Engineer: The target is a GCN5-related N-acetyltransferase from the Terrabacteria group.

Target sequence: MEHLTLRPASLSDASAIARLMEQLGYPTETQEMEERLTGLLSQSDYQTLVAERNRRIVGMIGLHVGHSYEKNGVYGQIVALVVEQAHQGQHIGSSLVAEGERWLKTRGVQIIIVNSGMHRQAAHRFYEHLGYQATGIRLVKTFA

Starting nanobody: EVQLVESGGGLVQAGGSLRLSCVASGINIKNKQMAWYRQPPGNERDWVATIKGETTFYADSVKGRFTVSRDNAKNTLYLQMNSLEPEDTATYYCWDELRAIWGQGTLVTVSS

In silico complex, binder last:
Amino acid sequence: MEHLTLRPASLSDASAIARLMEQLGYPTETQEMEERLTGLLSQSDYQTLVAERNRRIVGMIGLHVGHSYEKNGVYGQIVALVVEQAHQGQHIGSSLVAEGERWLKTRGVQIIIVNSGMHRQAAHRFYEHLGYQATGIRLVKTFA
Amino acid sequence: EVQLVESGGGLVQAGGSLRLSCVASGINIKNKQMAWYRQPPGNERDWVATIKGETTFYADSVKGRFTVSRDNAKNTLYLQMNSLEPEDTATYYCWDELRAIWGQGTLVTVSS
């Protein structure tokens, strides 16, 4: 098994993350991703982790800590998870989730919501294997 | 005008310890995401450790042996390196993630 490095993203990862966003269905230029990362990297409630193998970024996870209206405290969100297609099936996704969960726990999070709407059945089985339960339907509205 | 200056490197026997410093000028490192990288002889730079706010992250090869920290009053990033091994021999660099700038590096040589 080749060594996998999980680390916080840096601005220099913008091109690789843009490529991953395109795979996820969100066409993204490098400079757009640089702008997004500048905002994300500066905020304490967000964390972006990348998975690197052979000096190539092969996956990423985006994490957010939010405040609950329904109960005192914070909750966590996985707001993006993508593994480069050629590297899927090698436990990269579960490794990213595990590291993300560790970070969320250090922030006092006890409940994690996954906001991934991609890859319907495979994504549900992946998260269910990691102990997540489906509890609702995601609704989206786009303004013109 | 922005500078990162590493210091504290040197020759050390295996099992020894060193503390690296990175003094920043022209920027304020308080609570920012800062990192240490290292470049072994003849190789590319490898990630070592990152600090953001109070949270730290470490490469597997150094976890439990190295500690990253900072002193906001001195605008200085530190890397405490314990239980050094010959494989830790490298030039160590301080890195500012948002400004994408490197320091000049400080050489650490660990002899067996």

Analyst: All the structures and binding outcomes here are computational predictions, and none has been measured.

Engineer: Numbering each chain sequentially, what does T55S in the binder's CDR2 do?

Analyst: Predicted affinity is higher, so this design becomes the parent. Thr55 rests against the target's Trp103, whereas Ser55 hydrogen-bonds to it. Losing the methyl group may let the hydroxyl turn toward its partner.

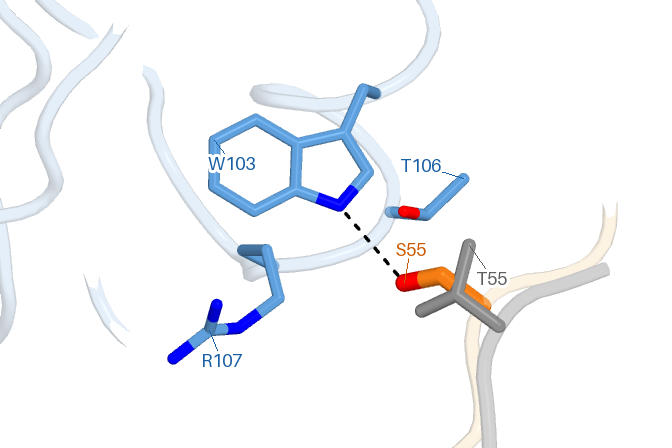
T55S near target Trp103, Thr106 and Arg107, with the old side chain gray, the new one orange and target residues blue. Each close-up shows one of several predicted models, with close polar atoms joined by dashes; the text goes by what most predictions agree on, which may be fewer bonds.

Engineer: What about F57Y, also in CDR2?

Analyst: Predicted binding is much weaker, and Phe57 stays. Its ring sits among the target's Pro8, Gln47, Leu49 and Trp103. This largely nonpolar patch may not accommodate an added hydroxyl, though the mutant cannot be placed reliably enough to tell.

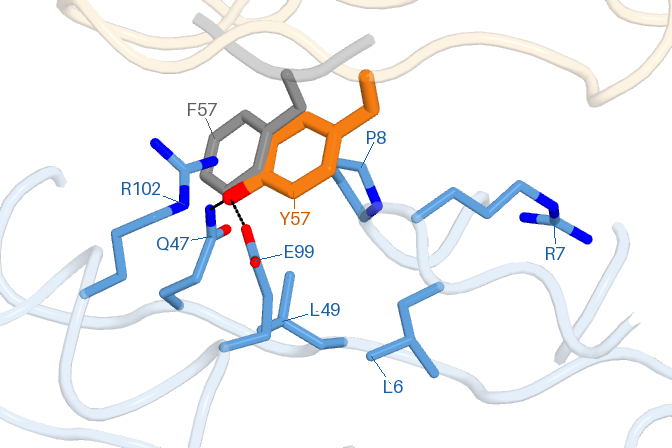
F57Y with nearby target residues, including Pro8, Gln47 and Leu49.

Engineer: How does T50F fare in the same loop?

Analyst: The modelled interface deteriorates sharply, so the mutation is dropped. Thr50 lies against the target's Pro8, while the phenylalanine version has no dependable binding arrangement. The site may rely on threonine's compact shape or its hydroxyl.

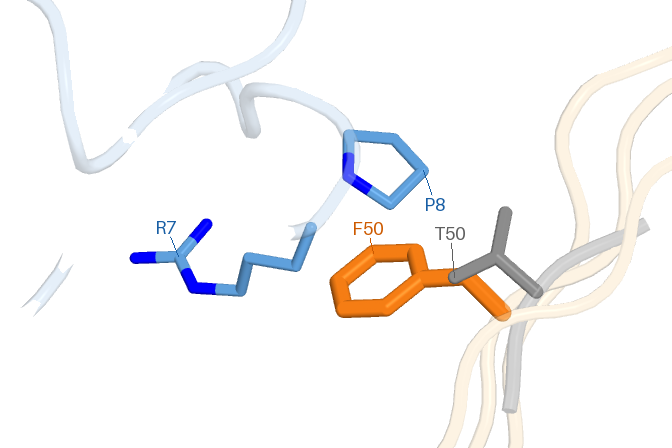
T50F beside target Arg7 and Pro8.

Engineer: And Q33Y, in CDR1?

Analyst: That is expected to be a far weaker binder. The parent keeps Gln33, which hydrogen-bonds to the backbone of the target's Ala9. A rigid aromatic side chain probably cannot reproduce the flexible amide's geometry, but the mutant's placement is uncertain.

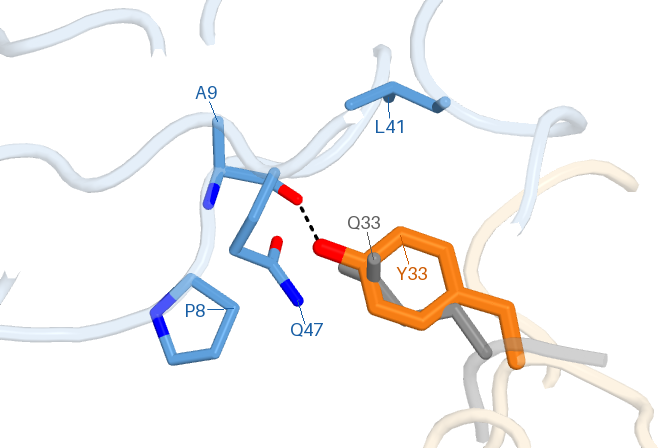
Q33Y among target Pro8, Ala9, Leu41 and Gln47.

Engineer: What happens with L98W in CDR3?

Analyst: Predicted affinity is lower, so Leu98 remains. Leucine touches the target's Leu41, whereas tryptophan meets Thr38 and Ser42 on that helix. The binder's Glu97 also loses its hydrogen bond to target Ser10. The bulky indole seems to sacrifice a good hydrophobic match and disturb its neighbour.

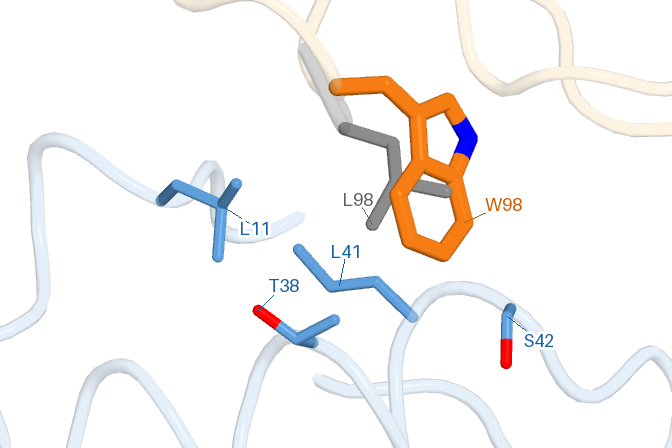
L98W near target Leu11, Thr38, Leu41 and Ser42.

Engineer: Next door, what does E97D do?

Analyst: The modelled interface improves greatly, and Asp97 joins Ser55 in the parent. Glu97 touches and hydrogen-bonds to the target's Ser10. Asp97 still touches it, but exchanges that bond for one between its own backbone and that of target Leu11. A shorter side chain with the same charge may let the main chains pair more comfortably.

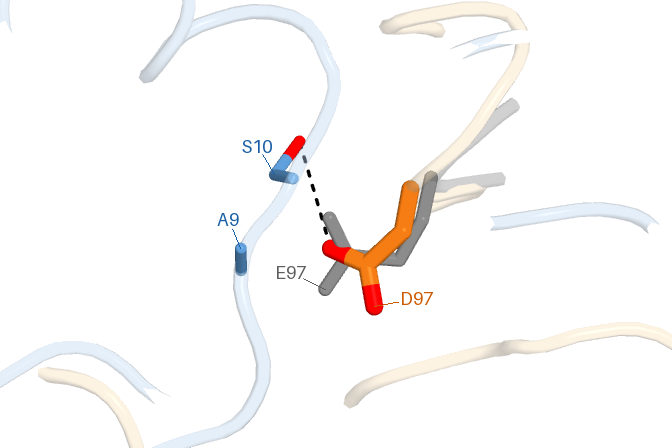
E97D beside target Ala9 and Ser10.

Engineer: On that parent, how does L98F do?

Analyst: Predicted binding is weaker, and leucine is retained. Leu98 now contacts both Thr38 and Leu41 of the target, while phenylalanine keeps only Thr38. As with tryptophan, a flat ring appears to fit this helix less well than a branched aliphatic chain.

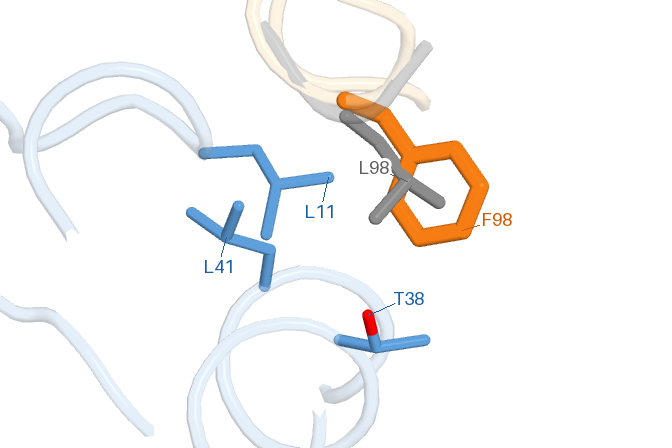
L98F with target Leu11, Thr38 and Leu41.

Engineer: What about T50L in CDR2?

Analyst: Predicted affinity is far lower, leaving the parent unchanged. No trustworthy complex shows what replaces Thr50's contact with target Pro8. Leucine is larger and lacks the hydroxyl, so either difference could matter.

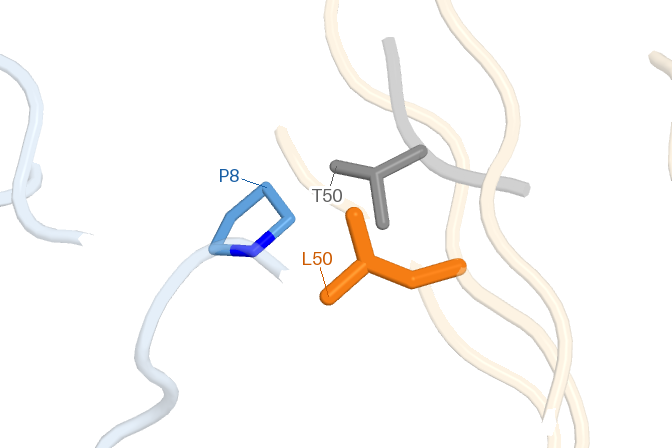
T50L next to target Pro8.

Engineer: And T50P?

Analyst: It is expected to be a much weaker binder and is set aside. Its position on the target is unresolved, so the fate of the Pro8 contact is unknown. Proline is small, which suggests bulk is not the whole story: it also removes the hydroxyl and the backbone NH, and constrains the chain.

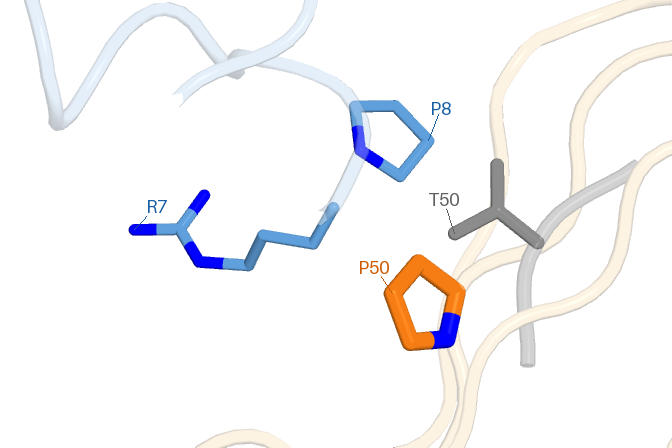
T50P near target Arg7 and Pro8.

Engineer: What does K52P do, further along CDR2?

Analyst: The modelled interface deteriorates, so Lys52 stays. Lysine hydrogen-bonds to the target backbone at Leu40, Leu41, Gln43 and Tyr46, around the end of a helix. Proline merely rests against target Gln47. The binder's Ser55 gains a hydrogen bond to target Thr106, and its Phe57 gains contact with target Glu99, but these apparently do not compensate.

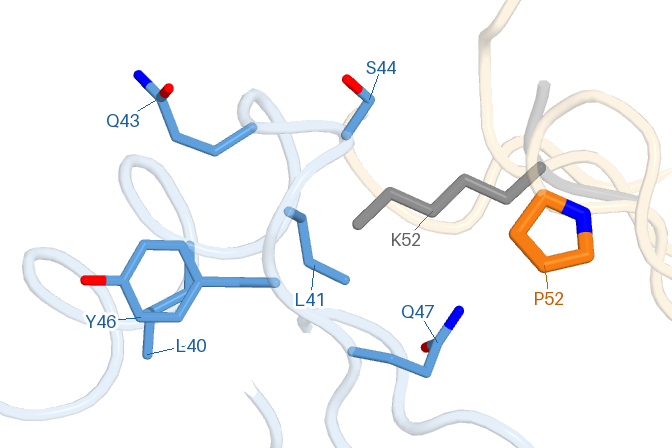
K52P with target Leu40, Leu41, Gln43, Tyr46 and Gln47.

Engineer: How does the T50W trial turn out?

Analyst: Predicted binding is far weaker, and Thr50 is kept. Threonine fits against target Pro8, whereas the tryptophan mutant finds no convincing placement. That again suggests a need for threonine's particular shape or chemistry.

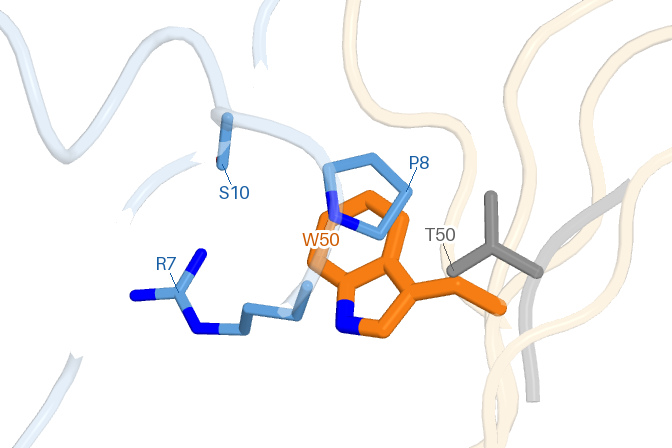
T50W beside target Arg7, Pro8 and Ser10.

Engineer: What about A100L in CDR3?

Analyst: This is expected to be a stronger binder, and it becomes the parent. Ala100 has no consistent contact with the target, but Leu100 reaches the target's Leu11 and Ser12. The longer side chain probably buries nonpolar surface that alanine leaves exposed.

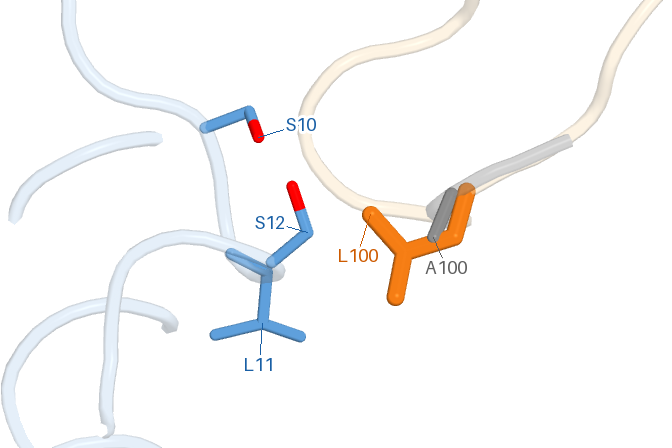
A100L near target Ser10, Leu11 and Ser12.

Engineer: And T50M, back in CDR2?

Analyst: Predicted affinity is much lower, so the mutation is not carried forward. The model offers no reliable counterpart to Thr50's contact with target Pro8. Even a flexible hydrophobic chain seems unable to stand in for threonine.

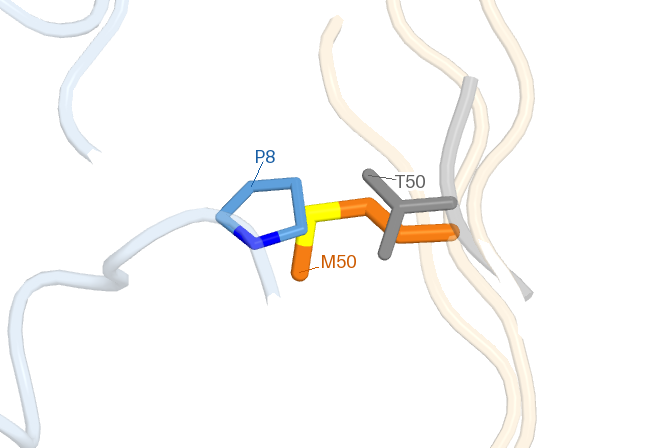
T50M alongside target Pro8.

Engineer: What comes of K52Q?

Analyst: The modelled interface deteriorates severely, and lysine remains. Glutamine replaces lysine's bonds to the target backbone with a hydrogen bond to target Gln47. Elsewhere, the binder's framework Trp47 loses contact with target Pro8, and its Thr56 loses a backbone hydrogen bond to target Arg102, although its Asp97 gains a bond to target Ser10. Together with proline, this suggests that the backbone carbonyls favor lysine's long reach and positive amine.

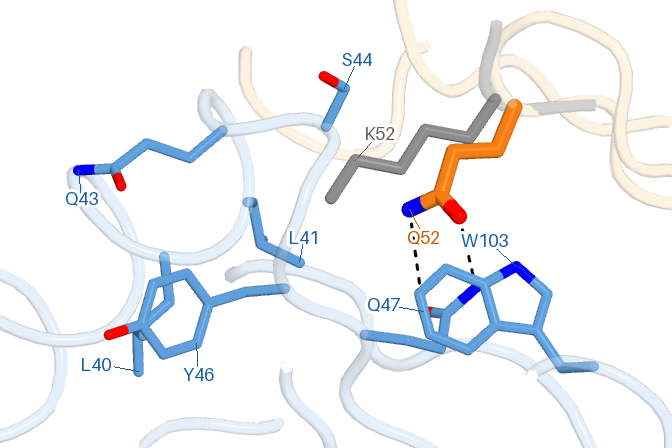
K52Q among target Leu40, Leu41, Gln43, Tyr46 and Gln47.

Engineer: What if D97E restores the original CDR3 residue?

Analyst: Predicted binding is weaker, so Asp97 stays. Both residues touch target Ser10 and keep the main-chain bond with target Leu11, so the contacts do not explain the difference. Aspartate is preferred in both directions, but that bond alone cannot be the reason.

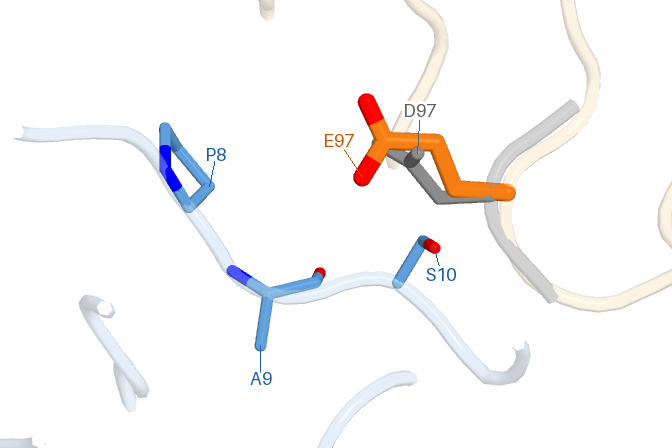
D97E near target Pro8, Ala9 and Ser10.

Engineer: How does L98F fare with Leu100 in the parent?

Analyst: Predicted affinity is far lower, and Leu98 is kept. Phenylalanine again holds on to target Thr38 but loses Leu41. This time the binder's Thr56 also loses its backbone hydrogen bond to target Arg102, hinting that the disturbance spreads beyond CDR3.

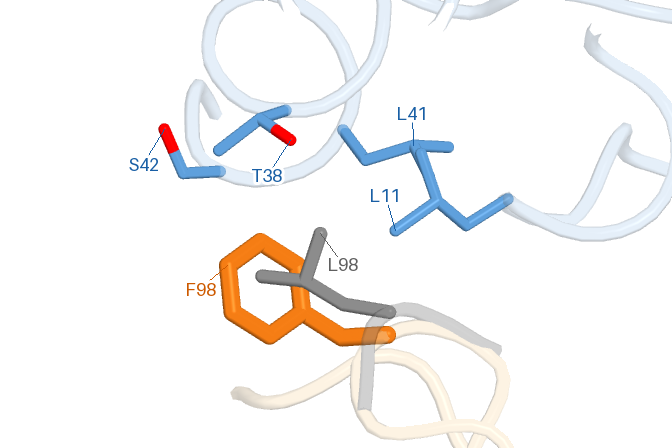
L98F beside target Leu11, Thr38, Leu41 and Ser42.

Engineer: Which design is best overall?

Analyst: The one carrying T55S, E97D and A100L. It is expected to be a much stronger binder than the starting nanobody, and its interface is modelled with confidence.

Final sequence: EVQLVESGGGLVQAGGSLRLSCVASGINIKNKQMAWYRQPPGNERDWVATIKGESTFYADSVKGRFTVSRDNAKNTLYLQMNSLEPEDTATYYCWDDLRLIWGQGTLVTVSS

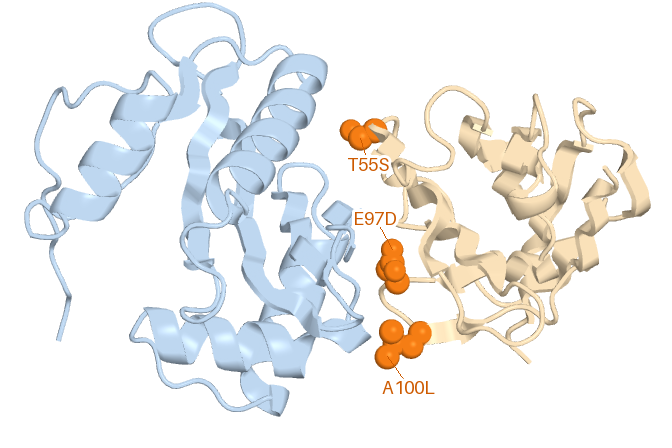
The final complex, with the target pale blue, the binder pale orange and the side chains changed by T55S, E97D and A100L as orange spheres.

Engineer: What does this target want from a binder?

Analyst: In CDR2, the predictions favor threonine at 50 against target Pro8, lysine at 52 bonding to the backbone around the helix end, a small hydroxyl side chain at 55 beside target Trp103, and phenylalanine at 57 in the largely nonpolar patch. In CDR1, they favor Gln33's amide at the backbone of target Ala9. In CDR3, they favor the short acidic Asp97 by target Ser10, and leucines at 98 and 100 against target Leu41 and Leu11 respectively.

The framework also contributes in the model, though no trial tests it. The binder's Glu44 and Asp46 form salt bridges with target Arg55, its Trp47 lies along the target strand from Thr5 to Pro8, and its Asp60 bonds to target His3.

The predictions argue against aromatic rings at binder position 98, tyrosine at 33 or 57, proline or glutamine at 52, and proline or larger hydrophobic residues at 50. They favor added bulk only at position 100, where the original side chain makes no steady contact.